The target was a RiboL-PSP-HEPN domain-containing protein from Gammaproteobacteria, and the sequence used may be one domain of it. The site was mostly helical, bringing together target residues from Ala22 to Tyr38, Asp105 to Leu112, Arg148 to Ser151 and Gln172 to Arg192.

Target sequence: MNSSRYHWQEELEKAKAQGDEAKIKHFSYLLLTYTDEYFENLDKFYTLLPSNGDLTLLVLKGHLLIEQQIRSYVHNHFPNQKALKEVFKDTHSLINAGKAYADPDCTETLALWDCFIKLNSIRNFLAHRLDHTGLQHKIDDFLKVSDRFTSFGPDSDSAYDRMHNAINAIYQKALYLSTVQEKKYREFEEQRT

Starting design, a 63-residue minibinder: MTAEEKFFELYDRAEELLDDGVDDDNIEEIKYLLAQMHDIYFFNPGDKIITSAFRSVVARYMS

The two are predicted to dock like this:
């Protein structure tokens, strides 16, 4: 069910009813440029991401969902994707492969890949240690970099809510890369050849 | 270059083409410029200057 797409459609209809031309054009453009795959995966993400206050579960599941999109992004750049099956076995290698493809002069892209690296570090910390001394420092490092990807103002004091918001924001960036950005540029390049 | 510098280089070119009017000769370049600006907009959601300008150029394109 594409409830995230439906939300943008509702905003468009509200804008039409209000005669708000700027909002009509804004939501029309978003609905024109985003893909069914983007909305389907975003709806699954909202269903699967924990909302129960368990920080460890949030990080473990959020990391898995983000890794899935990073893997899709990386594999999309290779015409023989099946040959990659055993190449990127761990998340660190996968993230570095995606980062190697990224524009090295684009600060926001590099910051995104740094977020993925830092989130992977937090996941490894939680998954492999019984003593979580130092966890807050890793969270602070991650949030420092990830803050640039939120359009959301300050609203929560809890580490859980800040992590949840940050994971949501960078998941949407990973999903955009894997399902929207690649498709736009592929279509353009096909027209030029 | 900064995100804003890259964005406004694209923005200025897109505005020039839009000032001439969208036609068969320029529509693909306008779409390509918009695609690149969209990426910068999307990856910088806290930048109000980029956000306002992107919405403005989109509004012109969609008119």
């Amino acid at each position: 069910m594409n409830s995230s797409r439906y939300h943008w459609q509702e905003e468009l209809e509200k804008a039409k009813a209000q005669g708000d031309e700027a909002k009509i054009k804004h939501f029309s453009y978003l609905l024109l440029t985003y893909t069914d795959e983007y909305f389907e995966n975003l709806d699954k993400f909202y269903t699967l991401l924990p909302s129960n206050g368990d920080l460890t579960l949030l990080v473990l599941k959020g990391h898995l969902l983000i890794e899935q999109q990073i893997r899709s992004y990386v594999h999309n750049h290779f015409p023989n994707q099946k040959a990659l099956k055993e190449v990127f076995k761990d998340t660190h290698s996968l993230i570095n492969a995606g980062k190697a493809y990224a524009d090295p002069d684009c600060t926001e892209t590099l910051a995104l890949w740094d977020c993925f690296i830092k989130l992977n570090s937090i996941r490894n910390f939680l998954a492999h240690r019984l003593d979580h001394t130092g966890l807050q420092h890793k969270i602070d490092d991650f949030l420092k970099v990830s803050d640039r990807f939120t359009s959301f103002g300050p609203d929560s004091d809890s580490a859980y809510d800040r992590m949840h918001n940050a994971i949501n924001a960078i998941y949407q960036k990973a999903l955009y890369l894997s399902t929207v950005q690649e498709k736009k540029y592929r279509e353009f390049e096909e027209q030029r050849t | 270059m900064t995100a804003e510098e890259k964005f406004f280089e694209l923005y200025d070119r897109a505005e020039e083409l839009l000032d001439d009017g969208v036609d068969d000769d320029n529509i693909e370049e306008i779409k390509y410029l918009l695609a690149q600006m969209h990426d910068i907009y999307f990856f910088n959601p806290g930048d109000k200057i980029i956000t306002s300008a992107f919405r403005s150029v989109v509004a012109r394109y969609m008119s």

The binder's second helix lay along target Tyr176, Gln181, Lys184 and Tyr185, and its third helix rested against target His26 and Tyr29. All structures and binding outcomes here were estimated by computation, and none was measured. Each trial made substitutions in the working design, the best binder so far, and was compared with it.

Following Phe42 to Leu and Ser63 to Tyr, the binder was predicted to bind about as strongly as before. Phe42 had packed against target Gln172, Lys173 and Tyr176, while Ser63 only grazed target Lys25. The variant could not be placed reliably, so the tie was doubtful, and neither substitution was kept.

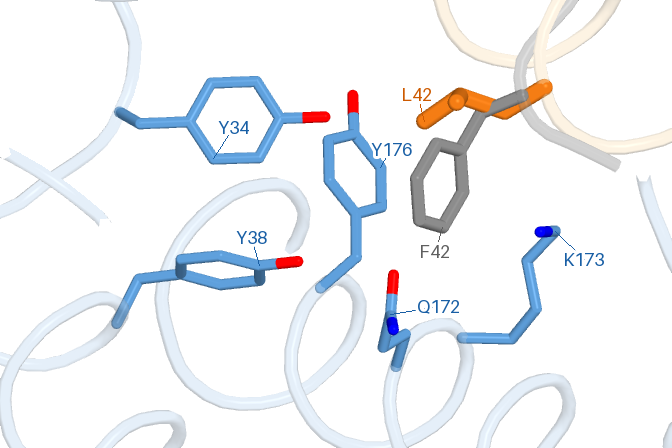
Phe42 to Leu near target Gln172, Lys173 and Tyr176, with the old side chain gray, the new one orange and target residues blue. The close-ups each come from a single predicted structure, whose polar contacts are dashed; the discussion ignores those that don't recur across predictions.

The second trial evaluated Ala35 to Tyr with Val58 to Trp, and the modelled binder was about as tight as the working design. Tyr35 kept alanine's contacts with target Lys184 and reached target Tyr185 and Phe188, while Trp58 lay on target Tyr29 as valine had. Binder Met62, however, lost its packing on target Ser28 and Tyr29. Gains and losses may have cancelled, and the pair was set aside.

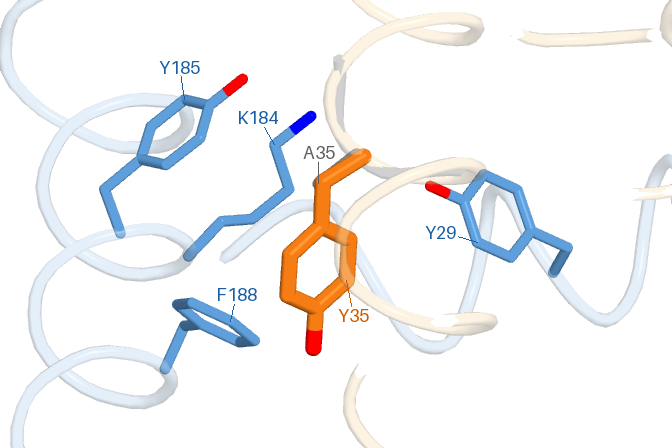
Ala35 to Tyr near target Lys184, Tyr185 and Phe188.

With His38 to Ile, the predicted affinity fell. In the second helix, histidine had packed against target Tyr29, Tyr34 and Tyr176 and hydrogen bonded to Tyr34. The variant had no dependable pose, but isoleucine offers neither a flat ring nor a polar group, which probably suited these tyrosines poorly. His38 stayed.

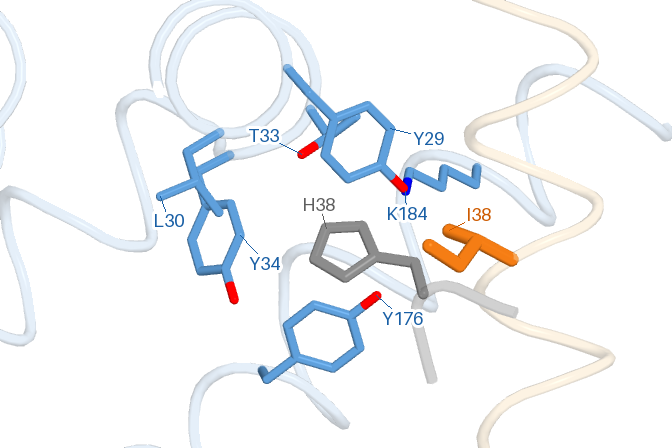
His38 to Ile near target Tyr29, Tyr34 and Tyr176.

The complex bearing Tyr32 to Phe was predicted to be about as tight as with the working design. Either ring packed against target Tyr185 and Phe188, suggesting that the hydroxyl contributed little. Tyr32 was retained.

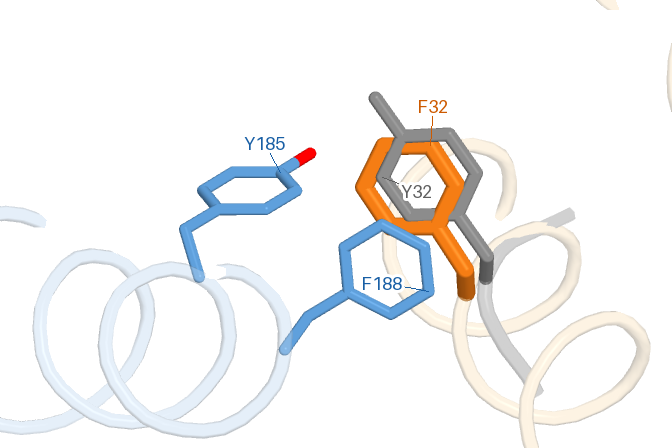
Tyr32 to Phe beside target Tyr185 and Phe188.

Carrying Ala35 to Phe, the binder was predicted to be far stronger. Alanine had touched only target Lys184. Phenylalanine gave up the backbone hydrogen bond to that residue but packed against target Thr33, Val180, Gln181, Lys184, Tyr185 and Phe188, apparently filling a largely nonpolar hollow. Binder Lys31 also came to rest on target Phe188, and binder His38 gained a hydrogen bond to target Tyr176. The earlier Tyr35 had not reached Thr33, Val180 or Gln181, though its accompanying substitution clouded the comparison. This became the working design.

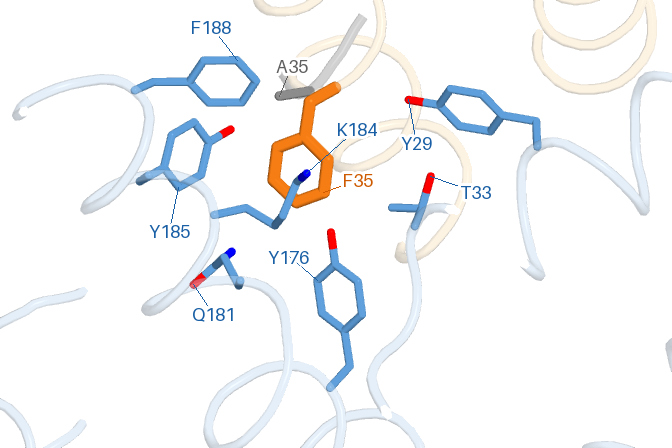
Ala35 to Phe among target Thr33, Gln181, Lys184, Tyr185 and Phe188.

Following Lys31 to Trp and Pro45 to Trp, computed binding was much weaker. Trp31 kept lysine's contact with target Phe188 and added target Tyr29. In the loop after the second helix, Pro45 had packed on target Phe149, Thr150 and Ser151, whereas Trp45 met only target Phe152. Losing the compact proline's fit may have been costly, but neither substitution was tested alone. Both were discarded.

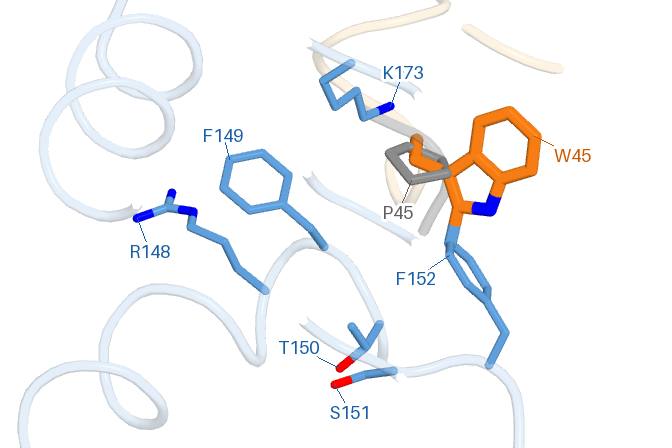
Pro45 to Trp near target Phe149, Thr150, Ser151 and Phe152.

The next trial paired Phe42 to Leu with Phe54 to Leu, and gave a binder predicted to be looser than the working design. Leu42 still touched target Lys173 and Tyr176, but lost the packing on target Tyr34 and the backbone hydrogen bond to Lys173. In the third helix, Leu54 made no lasting contact where phenylalanine had met target Tyr29. Since Leu42 had appeared in an earlier, uncertain tie, position 54 may have mattered more. Both phenylalanines stayed.

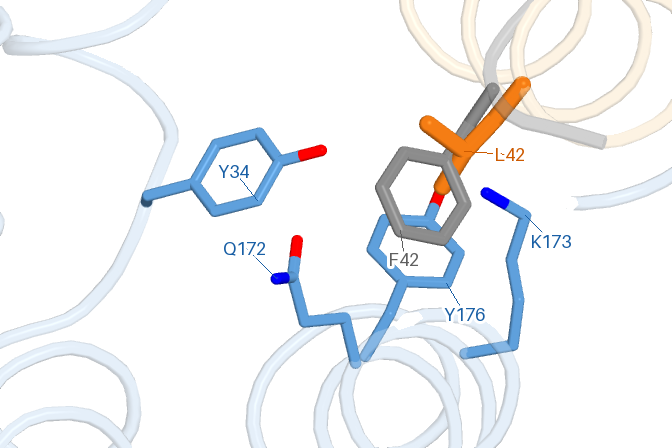
Phe42 to Leu near target Tyr34, Lys173 and Tyr176.

With Phe35 to Trp, the predicted affinity fell sharply, and no reliable placement emerged. The larger indole probably did not fit the space between target Thr33, Val180 and Tyr185 that phenylalanine had occupied. Phe35 was kept.

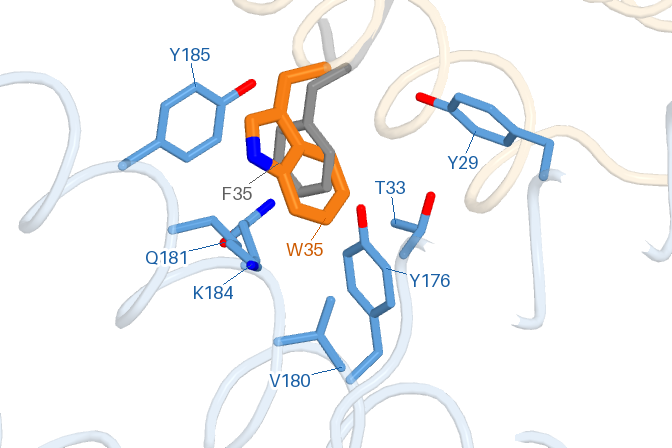
Phe35 to Trp among target Thr33, Val180, Gln181, Lys184 and Tyr185.

The complex bearing Tyr32 to Lys and Asp39 to Pro was modelled as looser than with the working design. Lys32 kept contact with target Phe188 but lost Tyr185. Asp39 had hydrogen bonded to target Tyr176, Gln181 and Tyr185, whereas proline merely brushed Tyr176 and Gln181. Proline also disrupts helices, which might explain why binder Phe35 slipped off target Thr33 and Val180. Neither substitution was carried forward.

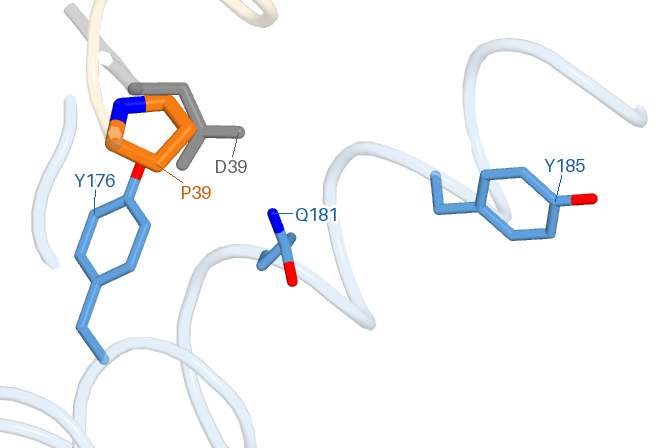
Asp39 to Pro near target Tyr176, Gln181 and Tyr185.

Carrying Lys6 to Phe, the binder was expected to be far weaker, and its position on the target was uncertain. From the first helix, lysine had formed a salt bridge with target Asp103. An uncharged ring cannot replace that pairing, a plausible reason for the loss. Lys6 remained.

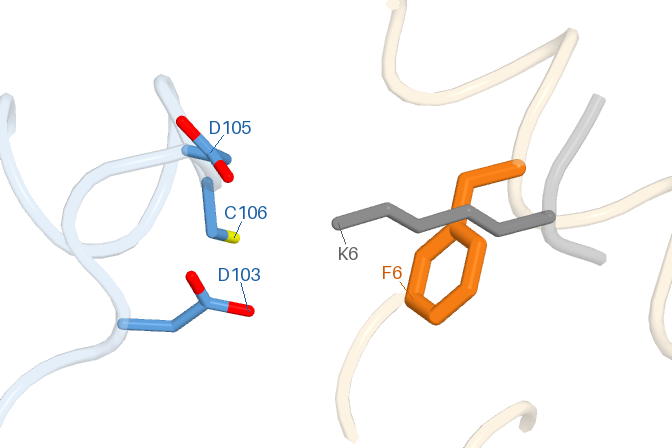
Lys6 to Phe near target Asp103, Asp105 and Cys106.

Following Asp39 to Asn and Asn44 to Asp, predicted binding was much weaker, with no trustworthy pose. Asparagine removed the charge that may have strengthened the hydrogen bonds from position 39 to target Tyr176, Gln181 and Tyr185. Loop residue Asn44 had touched target Glu108, which an aspartate could repel. Either could have been responsible, and both were dropped.

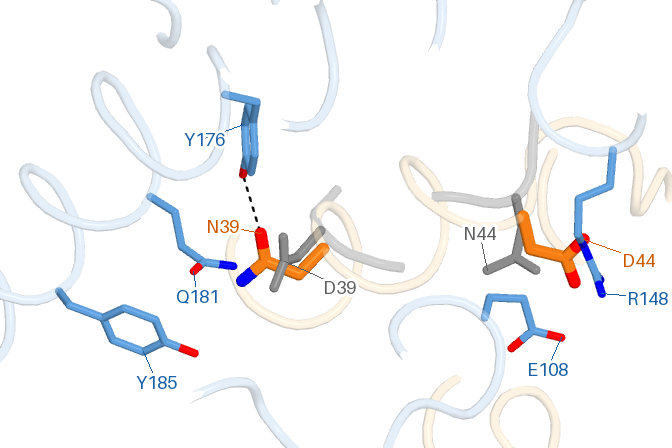
Asp39 to Asn and Asn44 to Asp near target Glu108, Arg148, Tyr176, Gln181 and Tyr185.

Another trial evaluated Asp39 to Thr with Phe43 to Leu, and the binder was computed to be far looser than the working design. No convincing complex was obtained. Threonine probably could not reproduce aspartate's hydrogen bonds, and leucine offered less surface where Phe43 had packed against target Leu112, Lys173, Tyr176 and Leu177. Their effects could not be separated, and neither was kept.

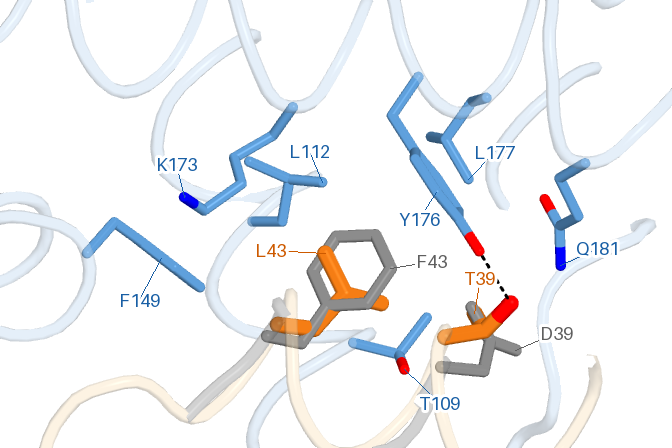
Phe43 to Leu and Asp39 to Thr near target Leu112, Lys173, Tyr176, Leu177 and Gln181.

With Glu28 to Gln and Phe43 to Tyr, the modelled affinity fell. Both residues at position 28 only skimmed the target, near its Gln191. Tyr43 still packed on target Leu112 and Lys173, but exchanged Tyr176 and Leu177 for Glu108 and Phe149. Its hydroxyl may have drawn the ring out of its nonpolar seat, though this substitution was not isolated. The working design stood.

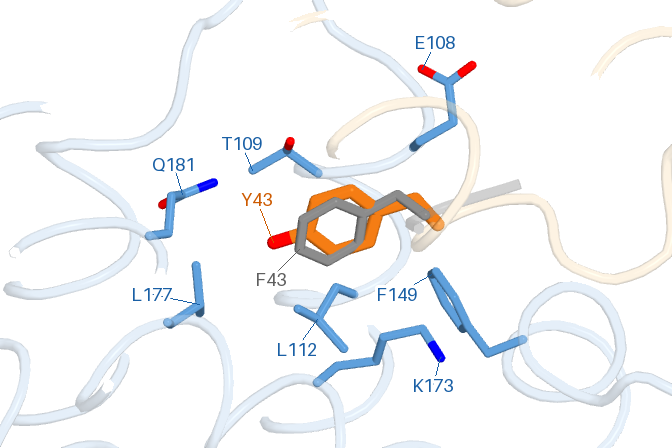
Phe43 to Tyr near target Glu108, Leu112, Phe149, Lys173 and Leu177.

The complex bearing Lys6 to Arg and Arg55 to Tyr was predicted to be tighter than with the working design. Arg6 kept a positive charge and moved the salt bridge from target Asp103 to Glu108. In the third helix, Tyr55 extended arginine's packing on target His26 to Ala22 and Lys23, perhaps also easing repulsion from this lysine-rich stretch. Binder Asn44 gained hydrogen bonds to target Glu108 and Arg148. The credit could not be divided, and both substitutions entered the working design.

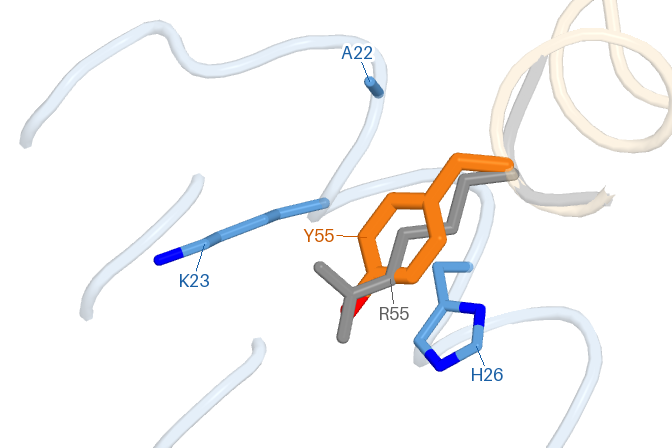
Arg55 to Tyr beside target Ala22, Lys23 and His26.

Carrying Asp39 to Ile, the binder was predicted to be far weaker and had no well-defined pose. Isoleucine's side chain cannot hydrogen bond to target Tyr176, Gln181 or Tyr185. This lone substitution supported the inference that the earlier replacements of Asp39 had also been costly. The aspartate stayed.

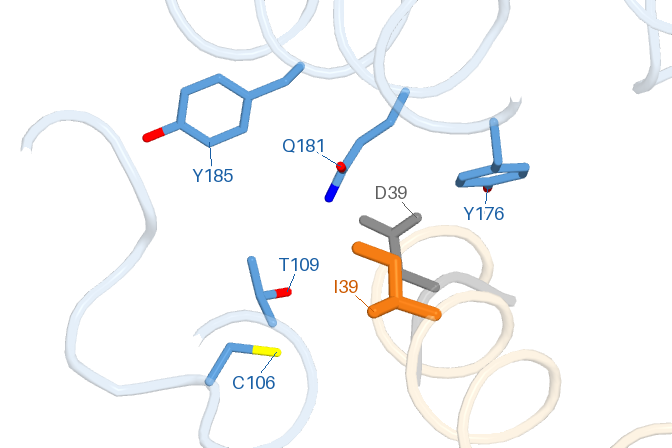
Asp39 to Ile near target Tyr176, Gln181 and Tyr185.

The best design overall carried Lys6 to Arg, Ala35 to Phe and Arg55 to Tyr. Its interface was modelled with confidence, and it was predicted to bind far more strongly than the starting design.

Final sequence: MTAEERFFELYDRAEELLDDGVDDDNIEEIKYLLFQMHDIYFFNPGDKIITSAFYSVVARYMS

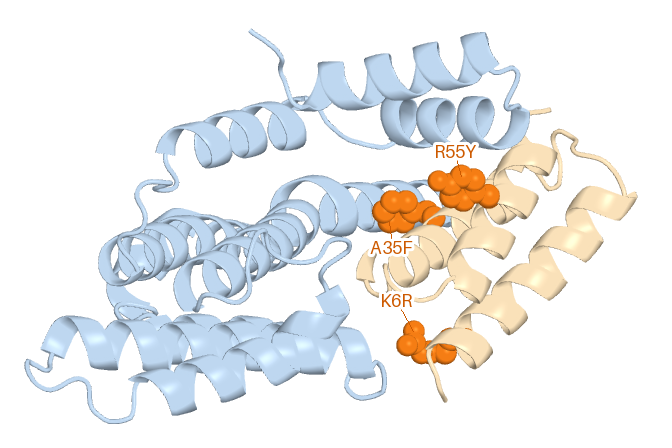
The final complex, with the target pale blue, the binder pale orange and the side chains that differ from the start as orange spheres.

The predictions favored an interface carried by the binder's second helix, with Phe35 filling the hollow by target Val180 and Tyr185, Asp39 bonding to target Tyr176, Gln181 and Tyr185, and His38 set among the target's tyrosines. Binder position 32 accepted tyrosine or phenylalanine, and position 6 favored a positive charge facing the target's acidic residues. Paired substitutions gave less direct support for binder Phe43 against target Leu112 and Leu177, Asn44 and Pro45 in the loop, and the aromatic Phe54 and Tyr55 around target His26 and Tyr29. The predictions argued against alanine or tryptophan at binder position 35, nonpolar replacements for His38 or the charge at position 6, and every replacement tried for Asp39.